Side-chain requirements of an antibody Fv designed against a DUF3263 protein

The starting design is an antibody Fv, modelled with its heavy-chain loops against a largely helical surface of a DUF3263 domain-containing protein from Micrococcales. Structures and outcomes alike come from computational predictions of the interface, with nothing measured in the laboratory.

Target sequence: MAILQFERQWWKYAGAKEAAIKELFDMSSTRYYQVLNALIDNPAALAADPMLIKRLRRLRSQRQRTRQARRLGVTV

Starting design: VH: EVQLVESGGGLVQPGGSLRLSCAASGFNVRVSVMHWVRQAPGKGLEWVAYILPFFESTDYADSVKGRFTISADTSKNTAYLQMNSLRAEDTAVYYCARSRIPITIVRTSVRTYWGQGTLVTVSS VL: DIQMTQSPSSLSASVGDRVTITCRASQDISYFLAWYQQKPGKAPKLLIYSADSLESGVPSRFSGSGSGTDFTLTISSLQPEDFATYYCQQAYSLPTTFGQGTKVEIK

Binder residues are marked HC (heavy chain) or LC (light chain), and numbering is sequential along each chain. In CDR-H1, HC Arg30 lies against target Tyr13 and HC Val31 against target Glu23. In CDR-H2, HC Phe54 and Phe55 cover the helix around target Phe6. CDR-H3 follows target Lys22 to Met27, with HC Arg100 and Ile101 hydrogen bonding to the backbone. Each design derives from, and is compared with, the best so far, called the incumbent.

1. HC V31A + F54S + F55M is predicted to be strongly deleterious. In the incumbent, HC Val31 meets target Glu23, while the phenylalanines cover target Gln5, Phe6, Gln9, Trp10 and Leu24. The variant cannot be placed reliably. Removing both rings plausibly strips away too much nonpolar surface, although the individual effects are inseparable.

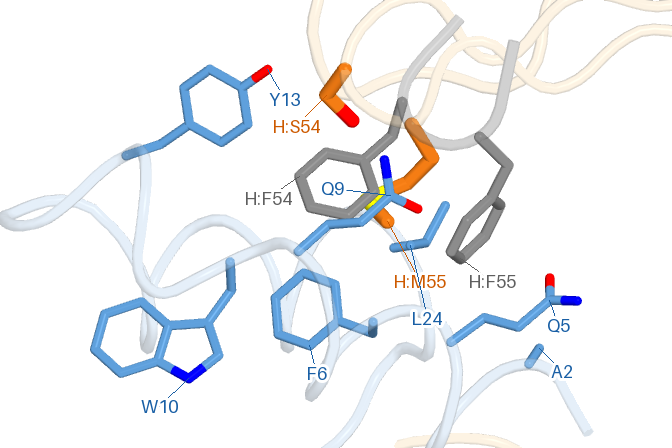
HC F55M and F54S, overlaid on the incumbent's pose near target Phe6, Trp10 and Leu24, with old side chains gray, new ones orange and target residues blue. In every panel, a dashed line is a polar contact in that particular model; some don't hold up in repeat predictions, and the text doesn't count them.

2. With HC I103L, predicted affinity increases, and this design becomes the incumbent. Leucine occupies the same hydrophobic patch as isoleucine, formed by target Ile3, Phe25 and Met27. Elsewhere, contact with target Leu24 passes from HC Phe55 to HC Phe54. These small differences do not clearly explain the gain.

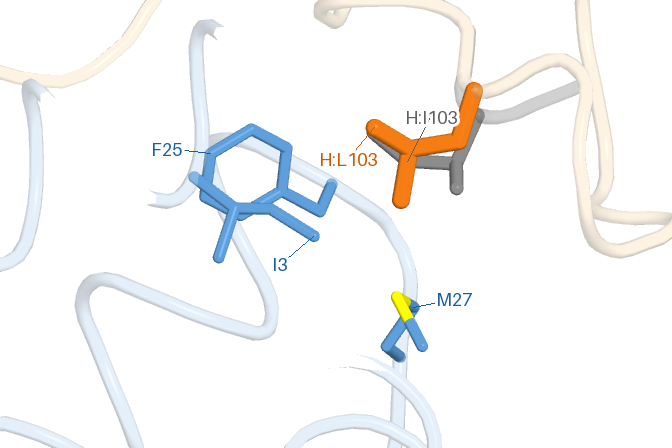
HC I103L beside target Ile3, Phe25 and Met27.

3. HC L52V + F54L + LC P95K is predicted to be beneficial and is carried forward. HC Leu54 still contacts target Phe6, Gln9 and Trp10, but gives up Tyr13 and Leu24. HC Phe55 regains target Leu24, which HC Val52 now grazes, and HC Glu56 forms a salt bridge with target Lys12. LC position 95 makes no consistent contact before or after. The smaller side chains may let CDR-H2 settle better, but none can be credited alone.

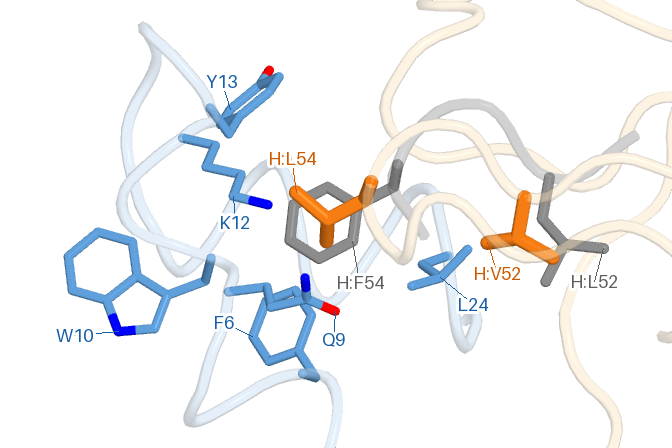
HC F54L and L52V near target Phe6, Trp10, Lys12 and Leu24.

4. Predicted affinity decreases sharply with HC L54Y + T108Y. Previously, HC Leu54 rests on target Phe6, Gln9 and Trp10, and HC Thr108 on target Asp26; the new arrangement is uncertain. Since position 54 can accommodate phenylalanine, the added hydroxyl or the bulk at 108 seems a likelier cause than the ring itself.

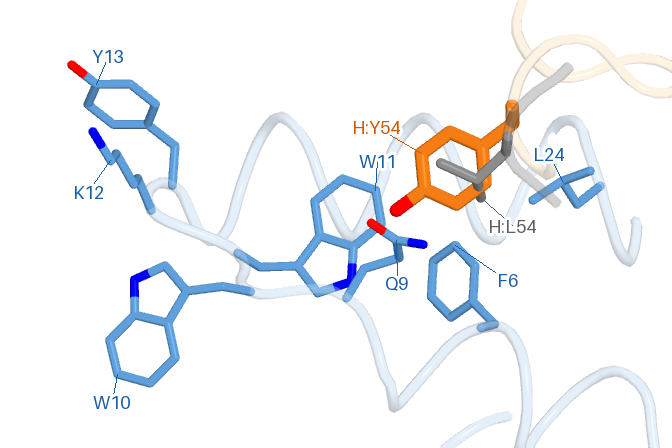
HC L54Y among target Phe6, Gln9, Trp10 and Tyr13.

5. HC S32L + F55V also brings a large decrease in predicted affinity. HC Ser32 only brushes target Leu24 in the incumbent, whereas HC Phe55 lies against target Gln5, Phe6 and Leu24. No dependable binding geometry emerges. Leucine may crowd its surroundings, or the short, β-branched valine may fail to reach the patch.

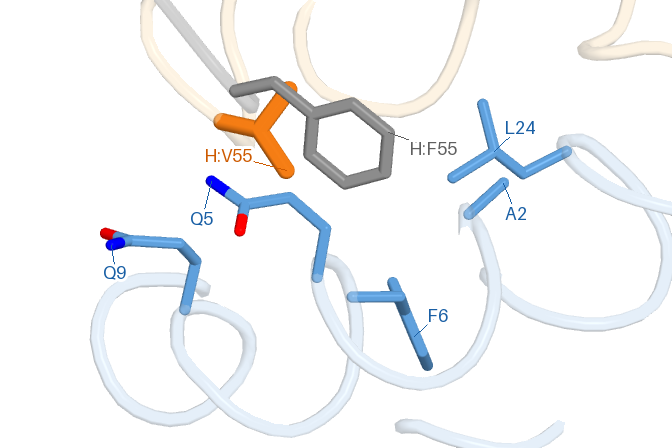
HC F55V near target Gln5, Phe6 and Leu24.

6. For HC L54D + I101V + I105V, the predicted effect is severely deleterious. The original side chains cover nonpolar target residues: Phe6 and Trp10 at HC position 54, Ala2, Leu24 and Phe25 at 101, and Val35 at 105. The new contacts are unresolved, but burying a charge beside aromatic rings while shortening both isoleucines would probably be costly.

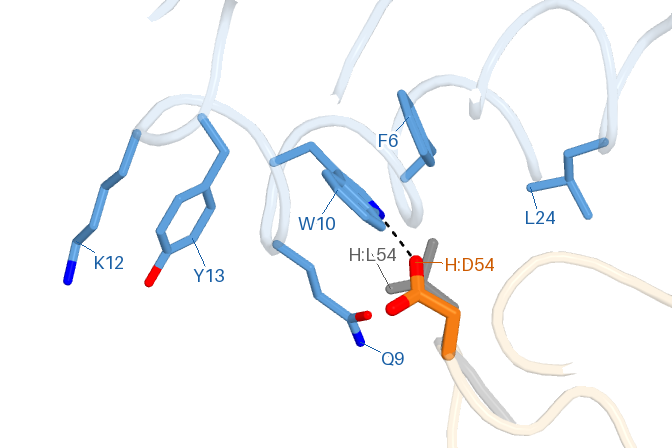
HC L54D beside target Phe6, Gln9 and Trp10.

7. HC L103I + I105T increases predicted affinity, giving a new incumbent. The restored HC Ile103 keeps target Ile3 and Phe25 and reaches Met27, which leucine no longer does in this background. HC Thr105 largely withdraws from target Val35. Because design 2 favors leucine, either the preference depends on context or threonine supplies the gain.

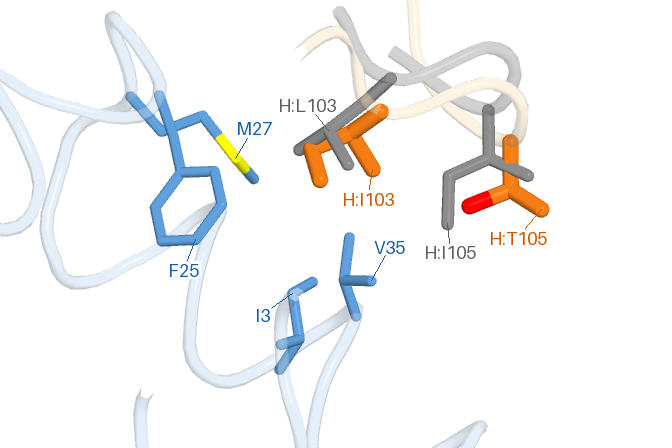
HC L103I and I105T with target Ile3, Phe25, Met27 and Val35.

8. HC F55S + I101Y + T108I is predicted to be highly deleterious. The variant has no well-defined placement. Serine presumably forfeits the packing of HC Phe55 on target Phe6, and tyrosine may be too large where HC Ile101 pairs with the backbone of target Leu24. HC Thr108, which only skims target Phe25 to Met27, has less to lose.

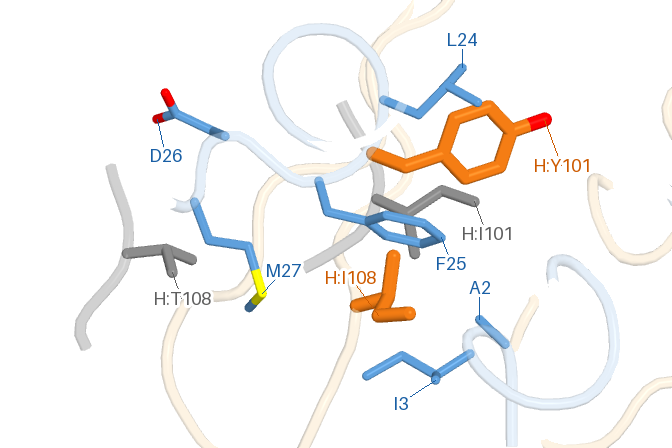
HC I101Y and T108I near target Ala2, Leu24, Phe25 and Asp26.

9. A steep decrease in predicted affinity follows HC F55L + R100W + T108I. In the incumbent, HC Arg100 hydrogen bonds to the backbone of target Glu23 and lies along Leu24 and Asp26. Tryptophan probably suits this acidic stretch poorly. However, the modelled complex is unreliable, and the substitutions facing target Phe6 and Met27 may contribute.

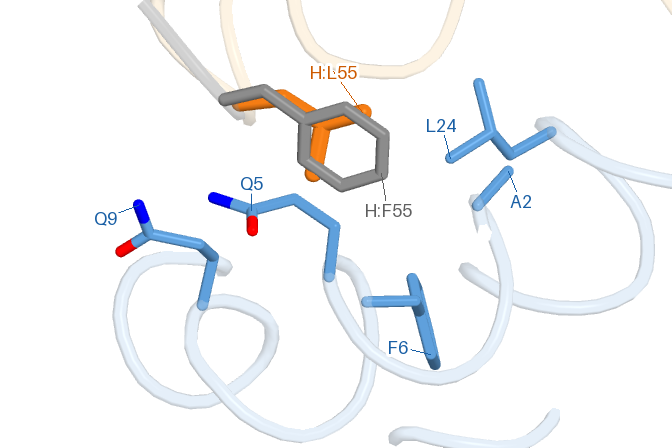
HC F55L, superimposed on the incumbent's pose, with target Gln5, Phe6 and Leu24.

10. HC S32H is predicted to be neutral, so the incumbent stands. Where serine just reaches target Leu24, histidine packs against target Glu23 and hydrogen bonds to it. Meanwhile, HC Arg98 loses its salt bridge to that glutamate, suggesting that one polar interaction simply replaces another.

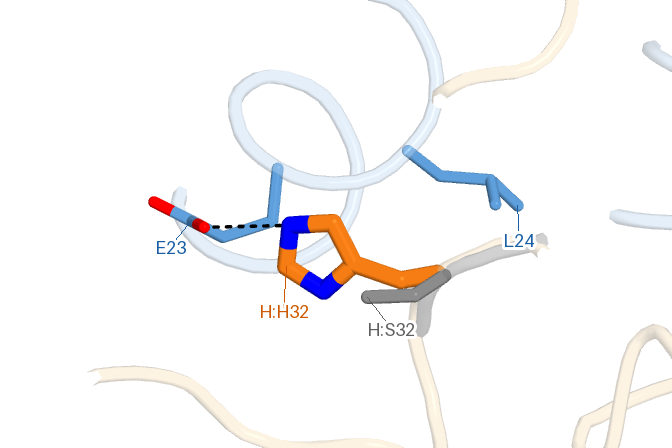
HC S32H beside target Glu23 and Leu24.

11. Predicted affinity increases with HC F27W + N28D + V106A, and all are retained. HC Asp28 sits more firmly against target Tyr13 than asparagine does, while HC position 27 stays at the fringe of target Glu23. HC Ala106 keeps target Met27 but releases Arg31. New backbone-mediated hydrogen bonds link HC Thr105 to target Arg31 and HC Arg98 to target Glu23, so the benefit may come from a small collective adjustment of the loops.

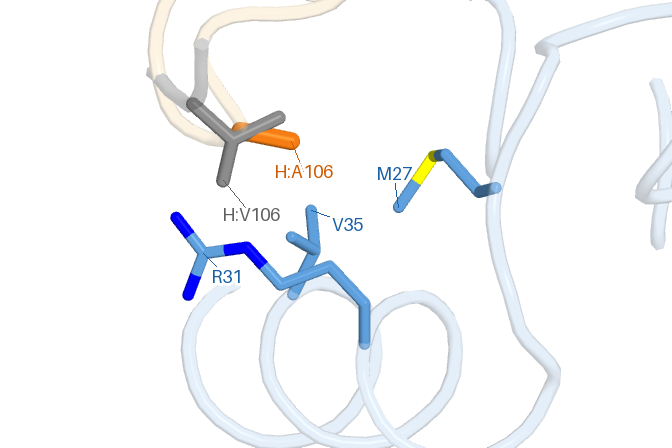
HC V106A near target Met27, Arg31 and Val35.

12. HC L54I + F55Y + I103L greatly decreases predicted affinity. The binder shifts, and HC Tyr55 hydrogen bonds to the backbone of target Ala2 and Phe6. HC Ile54 retains only glancing contact with target Phe6, Gln9 and Trp10, and HC Leu103 loses target Met27. The added hydrogen bonds apparently fail to compensate for looser packing.

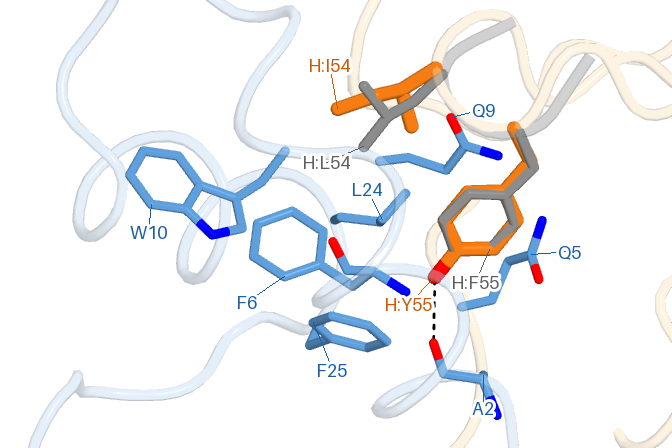
HC F55Y and L54I with target Ala2, Phe6, Gln9 and Trp10.

13. HC F55L + T105S leaves predicted affinity essentially unchanged and is not adopted. HC Leu55 preserves the packing against target Gln5, Phe6 and Leu24, adding a backbone hydrogen bond to Gln5. HC Val52 closes on target Leu24, and HC Glu56 hydrogen bonds to target Gln9. These gains may offset the bond to target Arg31 lost by HC Ser105, which merely grazes target Val35. An aromatic ring at HC position 55 thus appears dispensable.

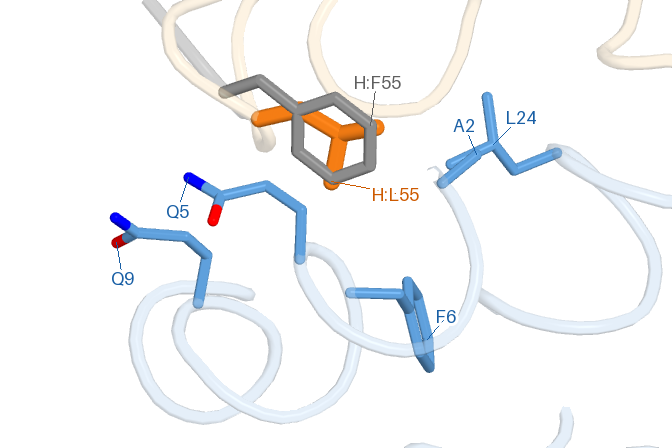
HC F55L beside target Gln5, Phe6, Gln9 and Leu24.

14. HC R30Y + R98I + I103P is predicted to be strongly deleterious. It replaces the side chains that respectively meet target Tyr13, form a salt bridge with Glu23, and cover Ile3, Phe25 and Met27. Without a trustworthy structure, lost charge pairing and distortion of CDR-H3 by proline remain conjectures.

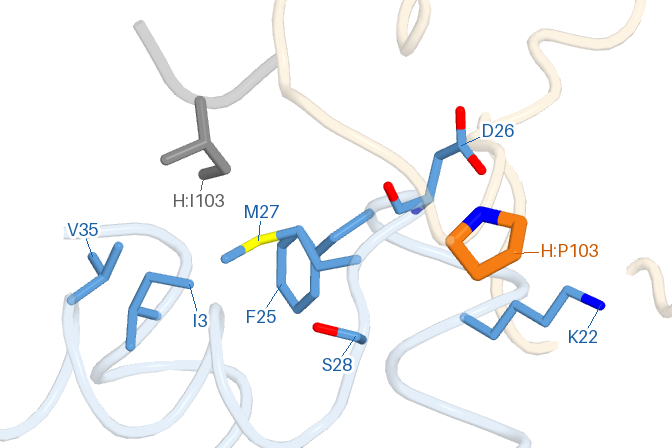
HC I103P, laid onto the incumbent's pose, near target Ile3, Phe25 and Met27.

15. With HC I103W + T108S, predicted affinity decreases. HC Trp103 hydrogen bonds to the backbone of target Phe25 and extends to Arg31 and Val35, but leaves Ile3. HC positions 106 and 108 lose target Met27, and HC Thr105 loses its bond to target Arg31. The large indole may gain its contacts by displacing neighbors.

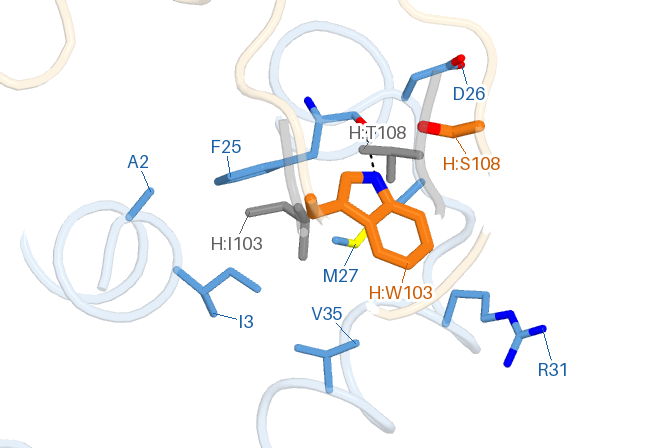
HC I103W and T108S with target Ile3, Phe25, Met27 and Arg31.

16. HC D28N + S32G + F55L is predicted to be deleterious. HC Asn28 loosens from target Tyr13, HC Gly32 remains marginal to target Leu24, and HC Leu54 loses target Gln9 and Trp10. HC Leu55 makes the same contacts as in the neutral design 13, which tentatively points to the CDR-H1 substitutions, perhaps through glycine's flexibility.

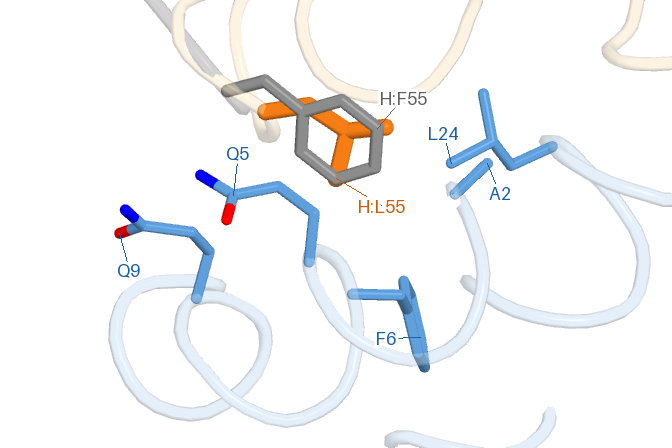
HC F55L near target Ala2, Gln5, Phe6 and Leu24.

The best design overall is design 11, with a confidently modelled interface and a large increase in predicted affinity over the start. It carries HC F27W + N28D + L52V + F54L + I105T + V106A + LC P95K.

Final sequence: VH: EVQLVESGGGLVQPGGSLRLSCAASGWDVRVSVMHWVRQAPGKGLEWVAYIVPLFESTDYADSVKGRFTISADTSKNTAYLQMNSLRAEDTAVYYCARSRIPITTARTSVRTYWGQGTLVTVSS VL: DIQMTQSPSSLSASVGDRVTITCRASQDISYFLAWYQQKPGKAPKLLIYSADSLESGVPSRFSGSGSGTDFTLTISSLQPEDFATYYCQQAYSLKTTFGQGTKVEIK

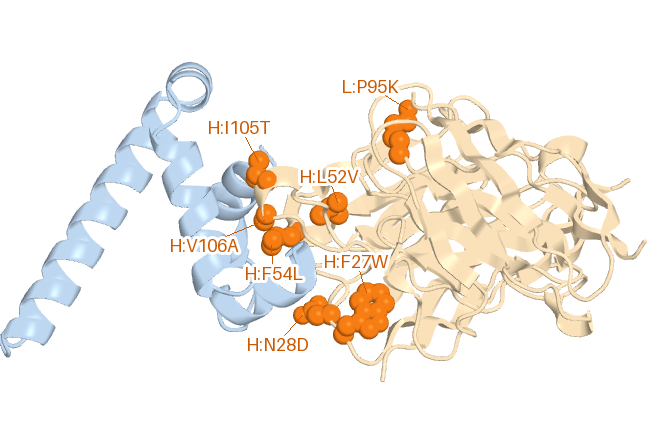
The whole final complex, with the target pale blue, the binder pale orange and side chains that differ from the start as orange spheres.

The predictions favor a binder that covers two hydrophobic patches and complements the neighboring charges. Around target Phe6, Trp10 and Leu24, they favor leucine at HC position 54 and phenylalanine or leucine at 55, with HC Glu56 pairing with target Lys12. Around target Ile3, Phe25 and Met27, they favor medium aliphatic side chains: HC Ile101, which also bonds to the backbone of target Leu24, and isoleucine or leucine at HC position 103. Small residues suffice at HC positions 105, 106 and 108. HC Arg98 and Arg100 supply positive charge to target Glu23, while HC Asp28, Arg30 and Val31 cover target Tyr13.

The warnings rest on combined substitutions and are therefore less specific. The predictions disfavor polar residues at HC position 54, short side chains at 55, bulky aromatics or proline in the contacting stretch of CDR-H3, and loss of the arginines facing target Glu23. They also give little reason to add a hydrogen bond at the expense of existing packing or a salt bridge.